A nanobody against a Halomonas AAA domain-containing protein

The target is an AAA domain-containing protein from Halomonas, and the sequence used here may represent just one domain of it.

Target sequence: MSVVIVYGEQGSGKSPLTESLTRLYRLANVVDEWDGKSPSVTDMGNLPGGCLVLTNAEVAVCQEHSTIYLHVEQAKALVAKVRSAA

Starting nanobody (VHH): QVQLVESGGGLVQVGGSLRLSCVVSGSTFSDKDVGWYRQAPGKRREMVADILDSGKTIYAGSVKGRFTISRDNAKKTSYLQMNNVKPEDTGVYYCRLAFIMQYWGQGTQVTVSS

The predicted pose of the binder on its target:
Amino acid sequence: MSVVIVYGEQGSGKSPLTESLTRLYRLANVVDEWDGKSPSVTDMGNLPGGCLVLTNAEVAVCQEHSTIYLHVEQAKALVAKVRSAA
Amino acid sequence: QVQLVESGGGLVQVGGSLRLSCVVSGSTFSDKDVGWYRQAPGKRREMVADILDSGKTIYAGSVKGRFTISRDNAKKTSYLQMNNVKPEDTGVYYCRLAFIMQYWGQGTQVTVSS
Repeated sequence: MSVVIVYGEQGSGKSPLTESLTRLYRLANVVDEWDGKSPSVTDMGNLPGGCLVLTNAEVAVCQEHSTIYLHVEQAKALVAKVRSAA
Repeated sequence: QVQLVESGGGLVQVGGSLRLSCVVSGSTFSDKDVGWYRQAPGKRREMVADILDSGKTIYAGSVKGRFTISRDNAKKTSYLQMNNVKPEDTGVYYCRLAFIMQYWGQGTQVTVSS
């Protein structure tokens, strides 16, 4: 299942997006304040139901097909579009 | 089939300039974010710049003031203008098209020579 990583500086507004993003991507698990290392992206991808990951760490993009990277400003814009379409 | 085709890579001297292009086919374009990522040898792929469908731009700190991302929705094309390039800018540059899902191009090599 998918791993969706939202990255951006601390205090940039990542945590309030959690409910909207987990619903949009149908993710069952959340890892907040991920340090970029542990758990690994592979470990999070093995969780049943996928994982939303919030981090202020500098994130290298993994080339696995199921990992999606969103800058916090992209994530905000996406959530806003989904809310206005409802 | 969604295709992203990068072009414009090549050899450039330190302090020089290079313009990369990404042409998108097989998908709508104006409603999506488009971005540029790069991968140096032995490193993971990192974000360089993104431009949202609104026109808002996001840059990695290491390229702010030197690189400019833009888009031409009529041509379904994104551009990355690279100015004052440094050796650390060497790598394969990938285009990404994103909304809910994401799509990647094949990459274009940029090599900065001293």

Numbering is sequential along each chain and follows no antibody scheme. All structures and outcomes here are model predictions, untested by experiment.

The site on the target includes a helix bearing Glu73, Gln74, Leu78 and Lys81, helical residues Leu24 and Tyr25, a strand from Ile68 to His71, and the loop around Val61. The starting nanobody meets the first of these helices mainly with CDR1 and CDR2, lays CDR3 along the strand and against Leu24, Tyr25 and Leu78, and rests its framework on the loop. It serves as the first working design, against which each mutant is compared until one replaces it.

F99Y/M101L leaves predicted affinity about level, and the working design stays. In CDR3, Tyr99 keeps the phenylalanine's contact with target Leu78 and also reaches Lys81, while neither residue at binder position 101 engages the target steadily. The extra hydroxyl appears to be tolerated.

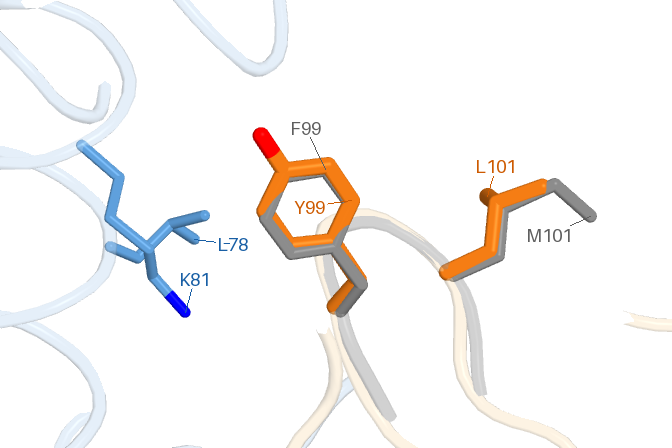
F99Y/M101L is shown with target Leu78 and Lys81, with old side chains in gray, new ones in orange and target residues in blue. Each close-up shows one of several predicted models, with close polar atoms joined by dashes; only those that persist from model to model count as bonds in the text.

L52E/F99R is predicted to impair binding severely, and no reliable pose emerges. Binder Leu52 had rested on target Gln74, and Phe99 on Leu78. Both nonpolar side chains become charged, which could be costly near the target's Glu73 and Lys81, though the two effects cannot be separated.

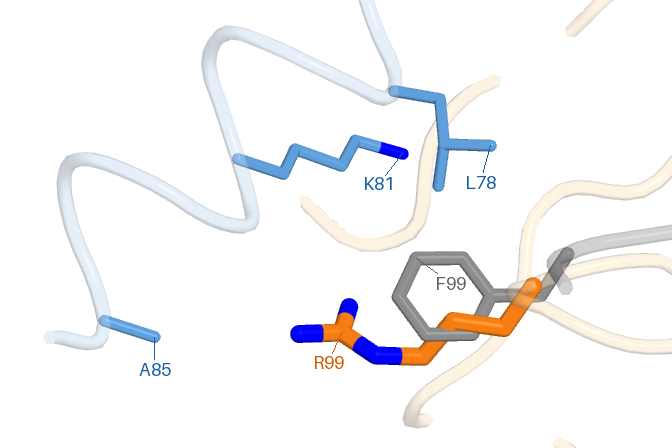
F99R is shown with target Leu78, Lys81 and Ala85.

With D53R/F99I, predicted affinity falls sharply and the binder cannot be placed with confidence. Asp53 in CDR2 had formed a salt bridge with target Lys81, so arginine probably turns attraction into repulsion. Isoleucine may also cover target Leu78 less well than a ring does.

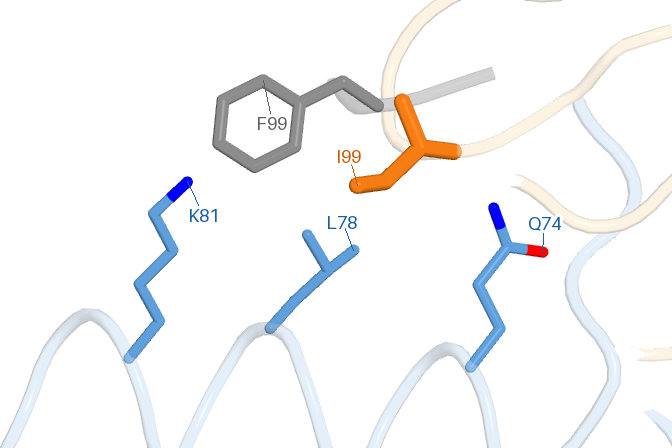
F99I is shown with target Gln74, Leu78 and Lys81.

D31E/K56R/Q102F is far inferior by the score, with no dependable pose. Two mutations preserve charge: binder Asp31 only grazed target Lys81, and Lys56 paired with Glu73. The larger chemical change is at binder Gln102, whose hydrogen bond to the target's Thr67 backbone a phenyl ring cannot make, but any of the three could be responsible.

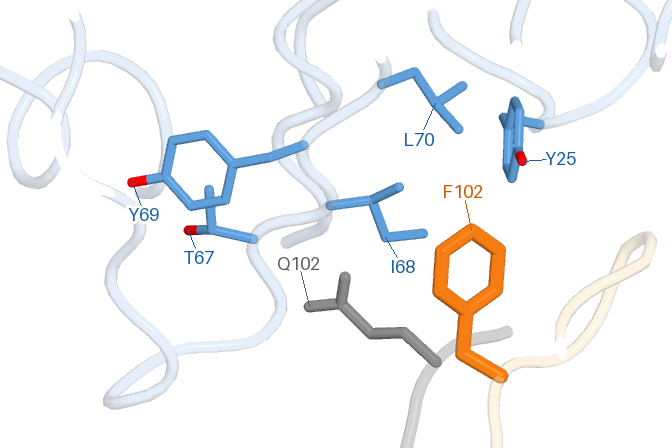
Q102F is shown with target Tyr25 and Thr67 through Leu70.

I58Y/Q102H is predicted to diminish binding greatly, again leaving the pose uncertain. Ile58 in CDR2 had sat against target His71, and Gln102 against Ile68. Rigid rings may fit these places poorly.

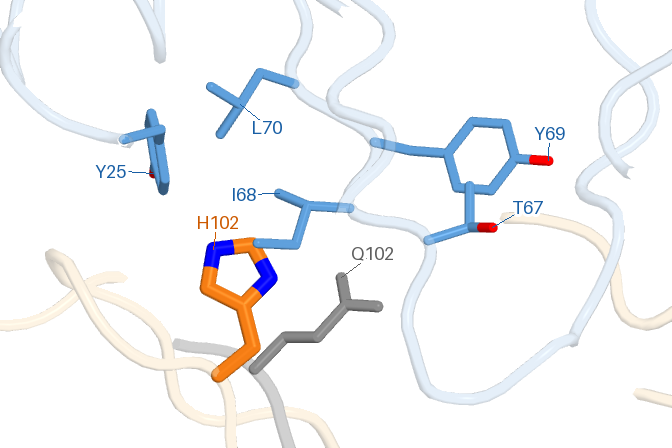
Q102H is shown with target Tyr25 and Thr67 through Leu70.

For D33I/I58Y, predicted affinity drops steeply and no convincing pose is found. Isoleucine cannot reproduce the hydrogen bond from CDR1's Asp33 to target Gln74. Binder Tyr58 is shared with the previous mutant, which casts suspicion on it without isolating it.

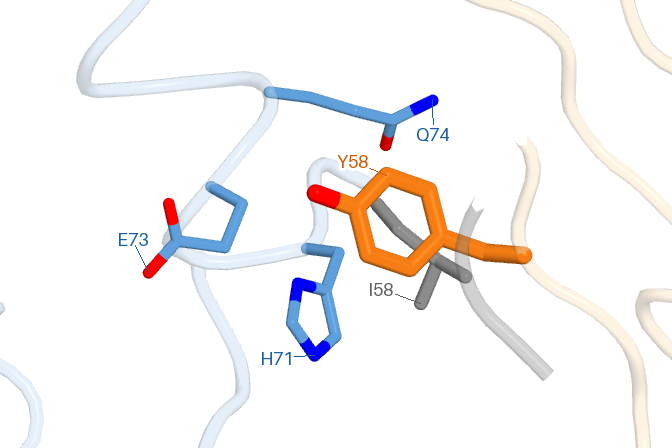
I58Y is shown with target His71, Glu73 and Gln74.

A98L/Q102D is predicted to improve binding and becomes the working design. Binder Ala98 had no steady partner, whereas the longer leucine reaches target Leu70. Asp102 stays against target Ile68 but lacks the glutamine's hydrogen bond to Thr67, and binder Met101 now meets Tyr25. Added hydrophobic burial is a plausible source of the gain, although neither mutation is tried alone.

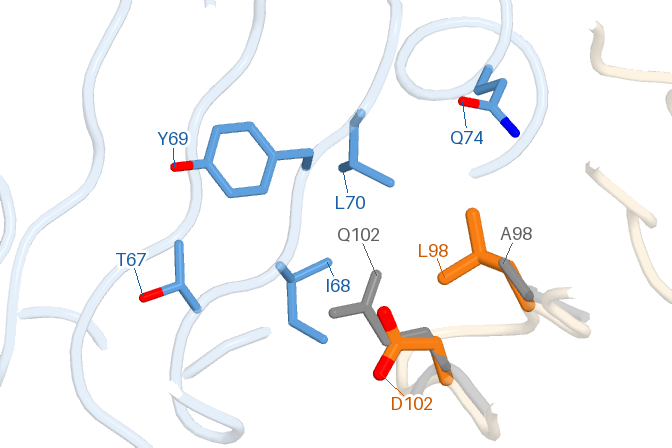
A98L/Q102D is shown with target Thr67 through Leu70 and Gln74.

D31G/L52M is superior by the score, and both mutations are carried forward. Gly31 makes a backbone hydrogen bond to target Lys81, which the aspartate only brushed. Flexible Met52 spans target Glu73 and Gln74, where leucine met only Gln74, and binder Ile58 also gains contact with Gln74. The nanobody seems to fit more closely against this helix.

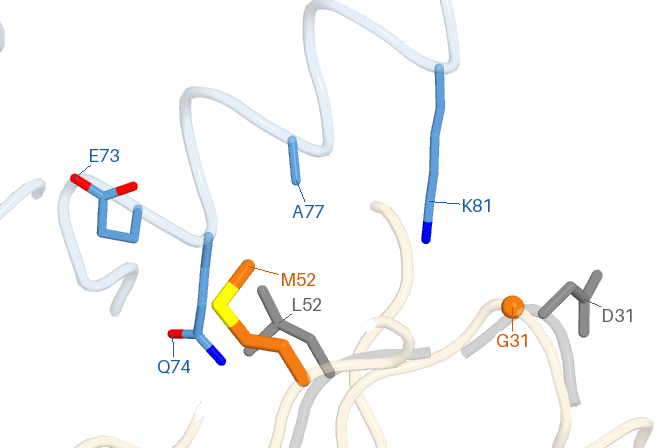
D31G/L52M is shown with target Glu73, Gln74, Ala77 and Lys81.

D53E/I100L is predicted to impair binding and is set aside. Glu53 retains the salt bridge to target Lys81. Leu100 keeps its backbone hydrogen bond to target Tyr25 and its contact with Leu24, but trades packing on Tyr25 for Leu78. With charge and hydrophobicity unchanged, side-chain shape or length probably matters at one or both positions.

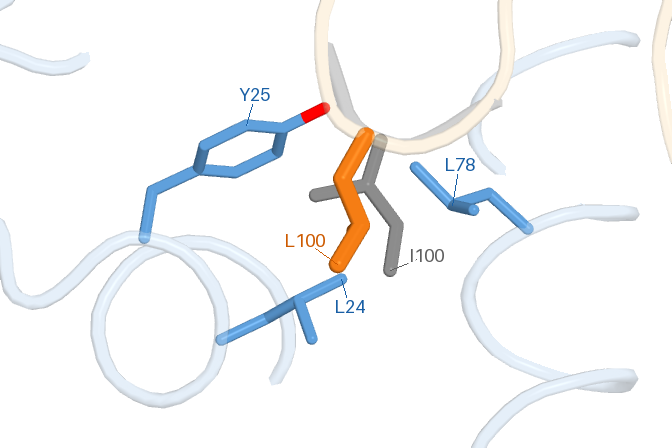
I100L is shown with target Leu24, Tyr25 and Leu78.

F99Y/M101L, now applied to the updated working design, makes no appreciable difference to predicted binding and is not kept. Either ring at binder position 99 covers target Leu78. Leu101 only skims target Ile68, much as methionine skimmed Ile68 and Tyr25.

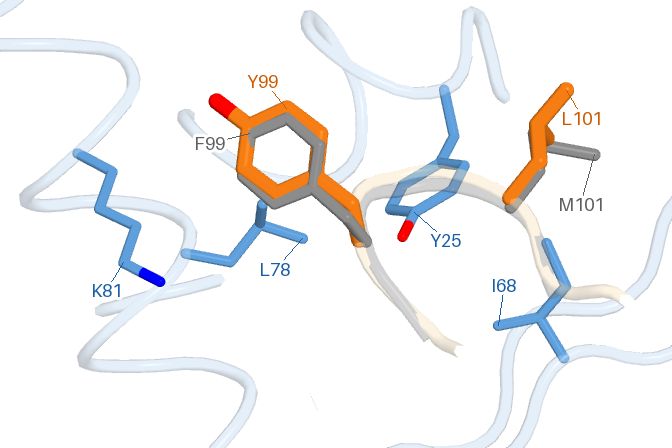
F99Y/M101L is shown with target Tyr25, Ile68, Leu78 and Lys81.

With G31D/T57P/F99Y, predicted affinity rises, and this mutant becomes the working design. Restoring Asp31 gives up the backbone hydrogen bond to target Lys81, Tyr99 stays on Leu78, and position 57 has no steady contact before or after. These local contacts do not explain the gain.

The framework, however, resettles on the target's loop. Binder Tyr37 moves from Val61 to Cys62, Arg44 moves from Ala60 to Val61 and hydrogen bonds to Gln63, and Arg45 loses its backbone bond with Val61. Proline might act indirectly by stiffening CDR2, but its contribution is not isolated.

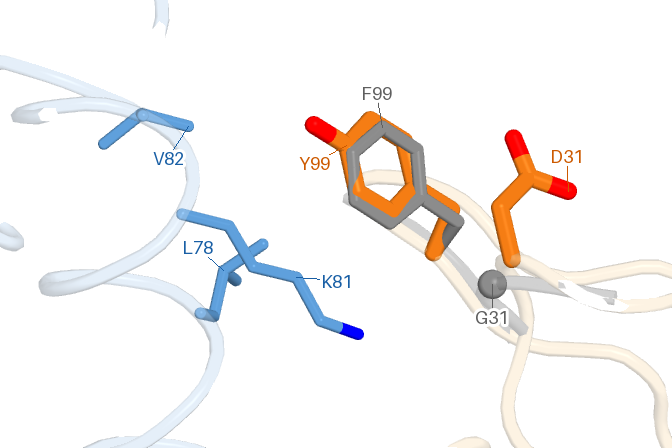
G31D and F99Y are shown with target Leu78, Lys81 and Val82.

D53Y/M101E is predicted to diminish binding. Tyr53 lies against target Lys81 but cannot form the aspartate's salt bridge, and charged Glu101 hardly reaches the hydrophobic Ile68 that methionine covers in the working design. Both losses may count. The framework also slips back toward its earlier arrangement on the loop.

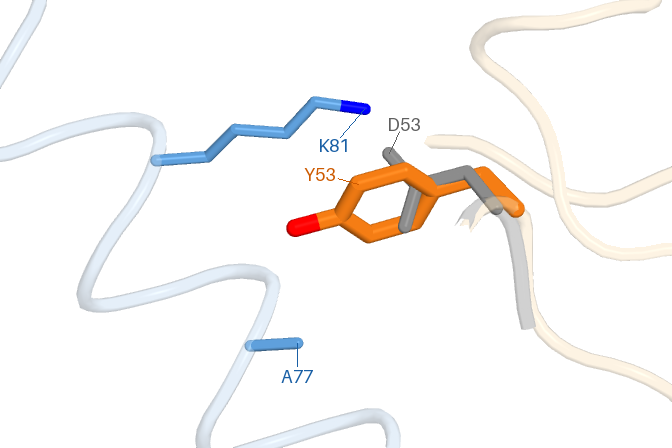
D53Y is shown with target Ala77 and Lys81.

D33Y/I58Q proves far inferior by the score. Tyr33 abandons the hydrogen bond to target Gln74, instead resting on Ala77 and bonding to its backbone. Gln58 loses the isoleucine's packing on target His71 and Gln74 and only grazes Glu73. The pose shifts, and the new contacts apparently fail to replace those around Gln74.

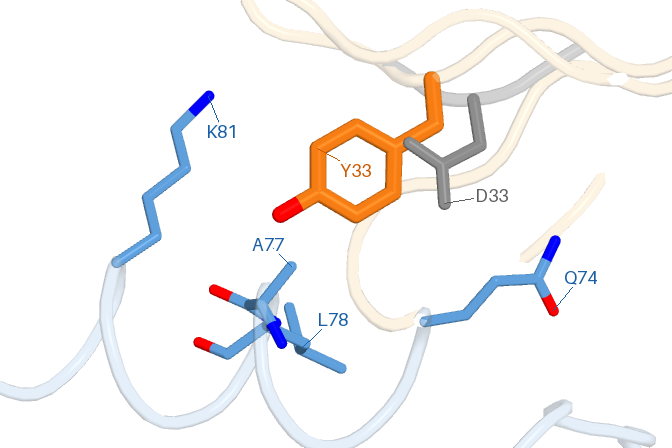
D33Y is shown with target Gln74, Ala77, Leu78 and Lys81.

Predicted affinity falls a long way with D33S/R96V. Ser33 scarcely reaches target Gln74, and Val96 in CDR3 has no steady partner where arginine bonded to the target's Tyr69 backbone. Shortening these side chains removes their hydrogen bonds, a likely cause, and some framework contacts go as well.

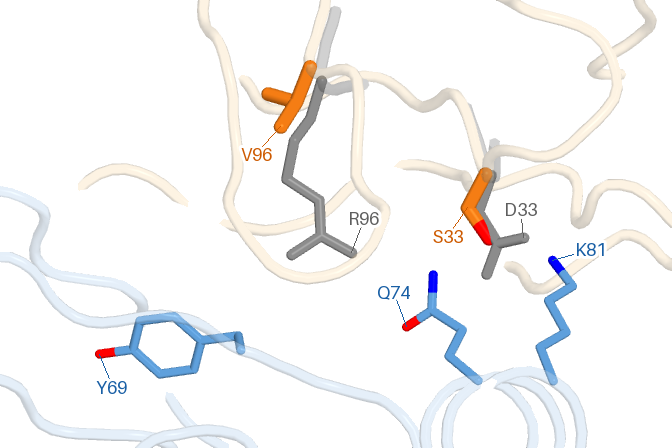
D33S/R96V is shown with target Tyr69, Gln74 and Lys81.

I100T/D102N is predicted to impair binding substantially. Thr100 keeps the backbone hydrogen bond to target Tyr25 but no longer packs against Leu24 or Tyr25, and binder Met101 leaves Ile68. Asn102 stays on Ile68 and recovers the hydrogen bond to the target's Thr67 backbone. That bond does not rescue the mutant, which suggests that the lost hydrophobic packing matters more.

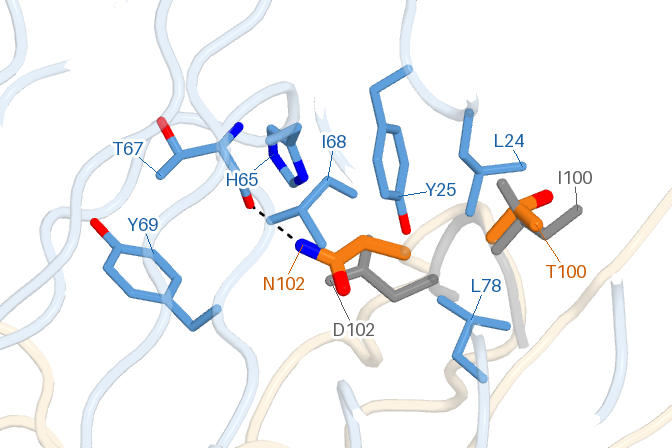
I100T/D102N is shown with target Leu24, Tyr25, Thr67 and Ile68.

Y99G/M101L is inferior by the score. Glycine removes the ring that covered target Leu78, Leu101 makes only glancing contact with Ile68, and the framework returns toward its older position. Since M101L appeared in two neutral mutants that kept a ring at position 99, glycine is the likelier cause.

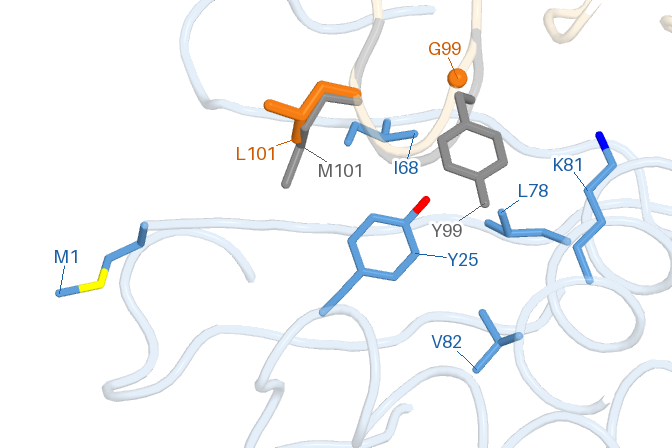
Y99G/M101L is shown with target Tyr25, Ile68, Leu78 and Lys81.

D53G/R96Y brings a large fall in predicted affinity. Gly53 forfeits the salt bridge to target Lys81, while Tyr96 loses the hydrogen bond to the Tyr69 backbone and merely brushes Gln74. Bulk alone seems no substitute for arginine's long, flexible hydrogen-bond donor, though the missing salt bridge may contribute too.

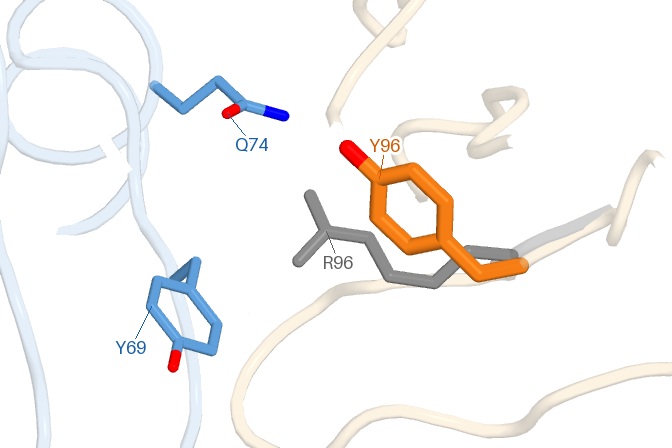
R96Y is shown with target Tyr69 and Gln74.

I58T/L98F is predicted to diminish binding sharply. The smaller, polar Thr58 loses touch with target His71 and Gln74, while Phe98 keeps Leu70 and adds Leu78. The pose shifts, and binder Asp33 swaps its hydrogen bond to Gln74 for a salt bridge with Lys81. Lost support at position 58 or crowding at 98 could each account for the displacement.

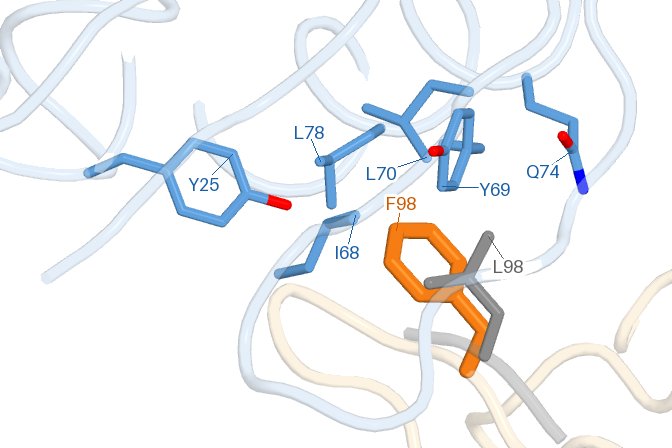
L98F is shown with target Tyr69, Leu70, Gln74 and Leu78.

R96N/L98F/I100N is far inferior by the score and yields no trustworthy pose. It alters the CDR3 residues that held the target's Tyr69 backbone, Leu70, and the Leu24 and Tyr25 patch. Asparagine is probably too short at position 96 and too polar at 100, while the ring's share is unknown.

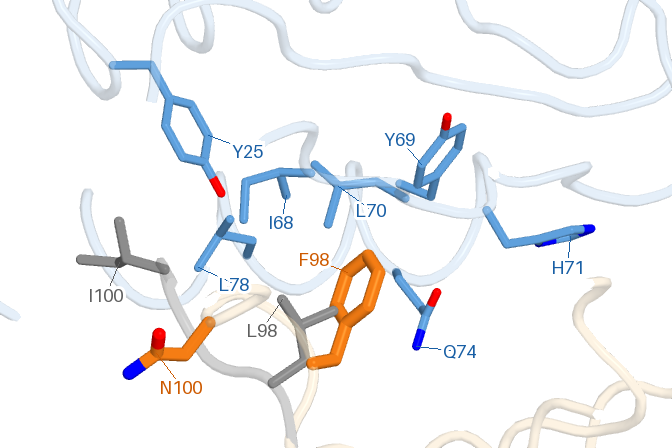
L98F and I100N, laid onto the earlier design's pose, are shown with target Tyr25, Tyr69, Leu70 and Leu78.

The best design overall is the one reached with G31D/T57P/F99Y. It differs from the start by L52M/T57P/A98L/F99Y/Q102D, with position 31 back at aspartate. It is predicted to bind far better than the starting nanobody, and its interface is modelled with confidence.

Final sequence: QVQLVESGGGLVQVGGSLRLSCVVSGSTFSDKDVGWYRQAPGKRREMVADIMDSGKPIYAGSVKGRFTISRDNAKKTSYLQMNNVKPEDTGVYYCRLLYIMDYWGQGTQVTVSS

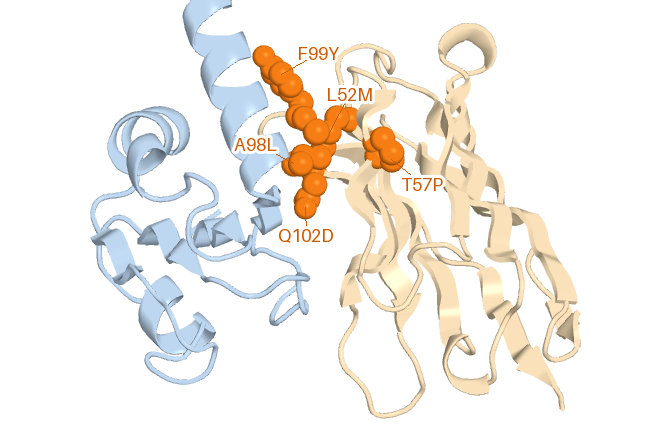
The whole final complex is shown with the target in pale blue, the binder in pale orange and side chains that differ from the start as orange spheres.

For this target, the predictions favor a hydrophobic CDR3 face: leucine at binder position 98 against target Leu70, phenylalanine or tyrosine at 99 over Leu78, and isoleucine at 100 against Leu24 and Tyr25. Binder position 101 accepts methionine or leucine, and aspartate suits 102 beside target Ile68 without needing a hydrogen bond to Thr67.

They also favor keeping the polar anchors, with binder Asp33 and Asp50 bonded to target Gln74, Asp53 paired with Lys81, Lys56 with Glu73, and Arg96 reaching the Tyr69 backbone. Binder Met52 and Ile58 supply nonpolar packing around target Gln74, while the framework lies along the loop from Val59 to Gln63. Asp50 and the framework contact residues are never mutated, so their importance is inferred from the structure alone.

The predictions argue against replacing binder Asp33, Asp53, Ile58 or Arg96, putting rings at 102, making 100 polar, removing the ring at 99, or enlarging 98 to phenylalanine. Because every mutant combines mutations, these preferences rest on recurring patterns more than on any single substitution.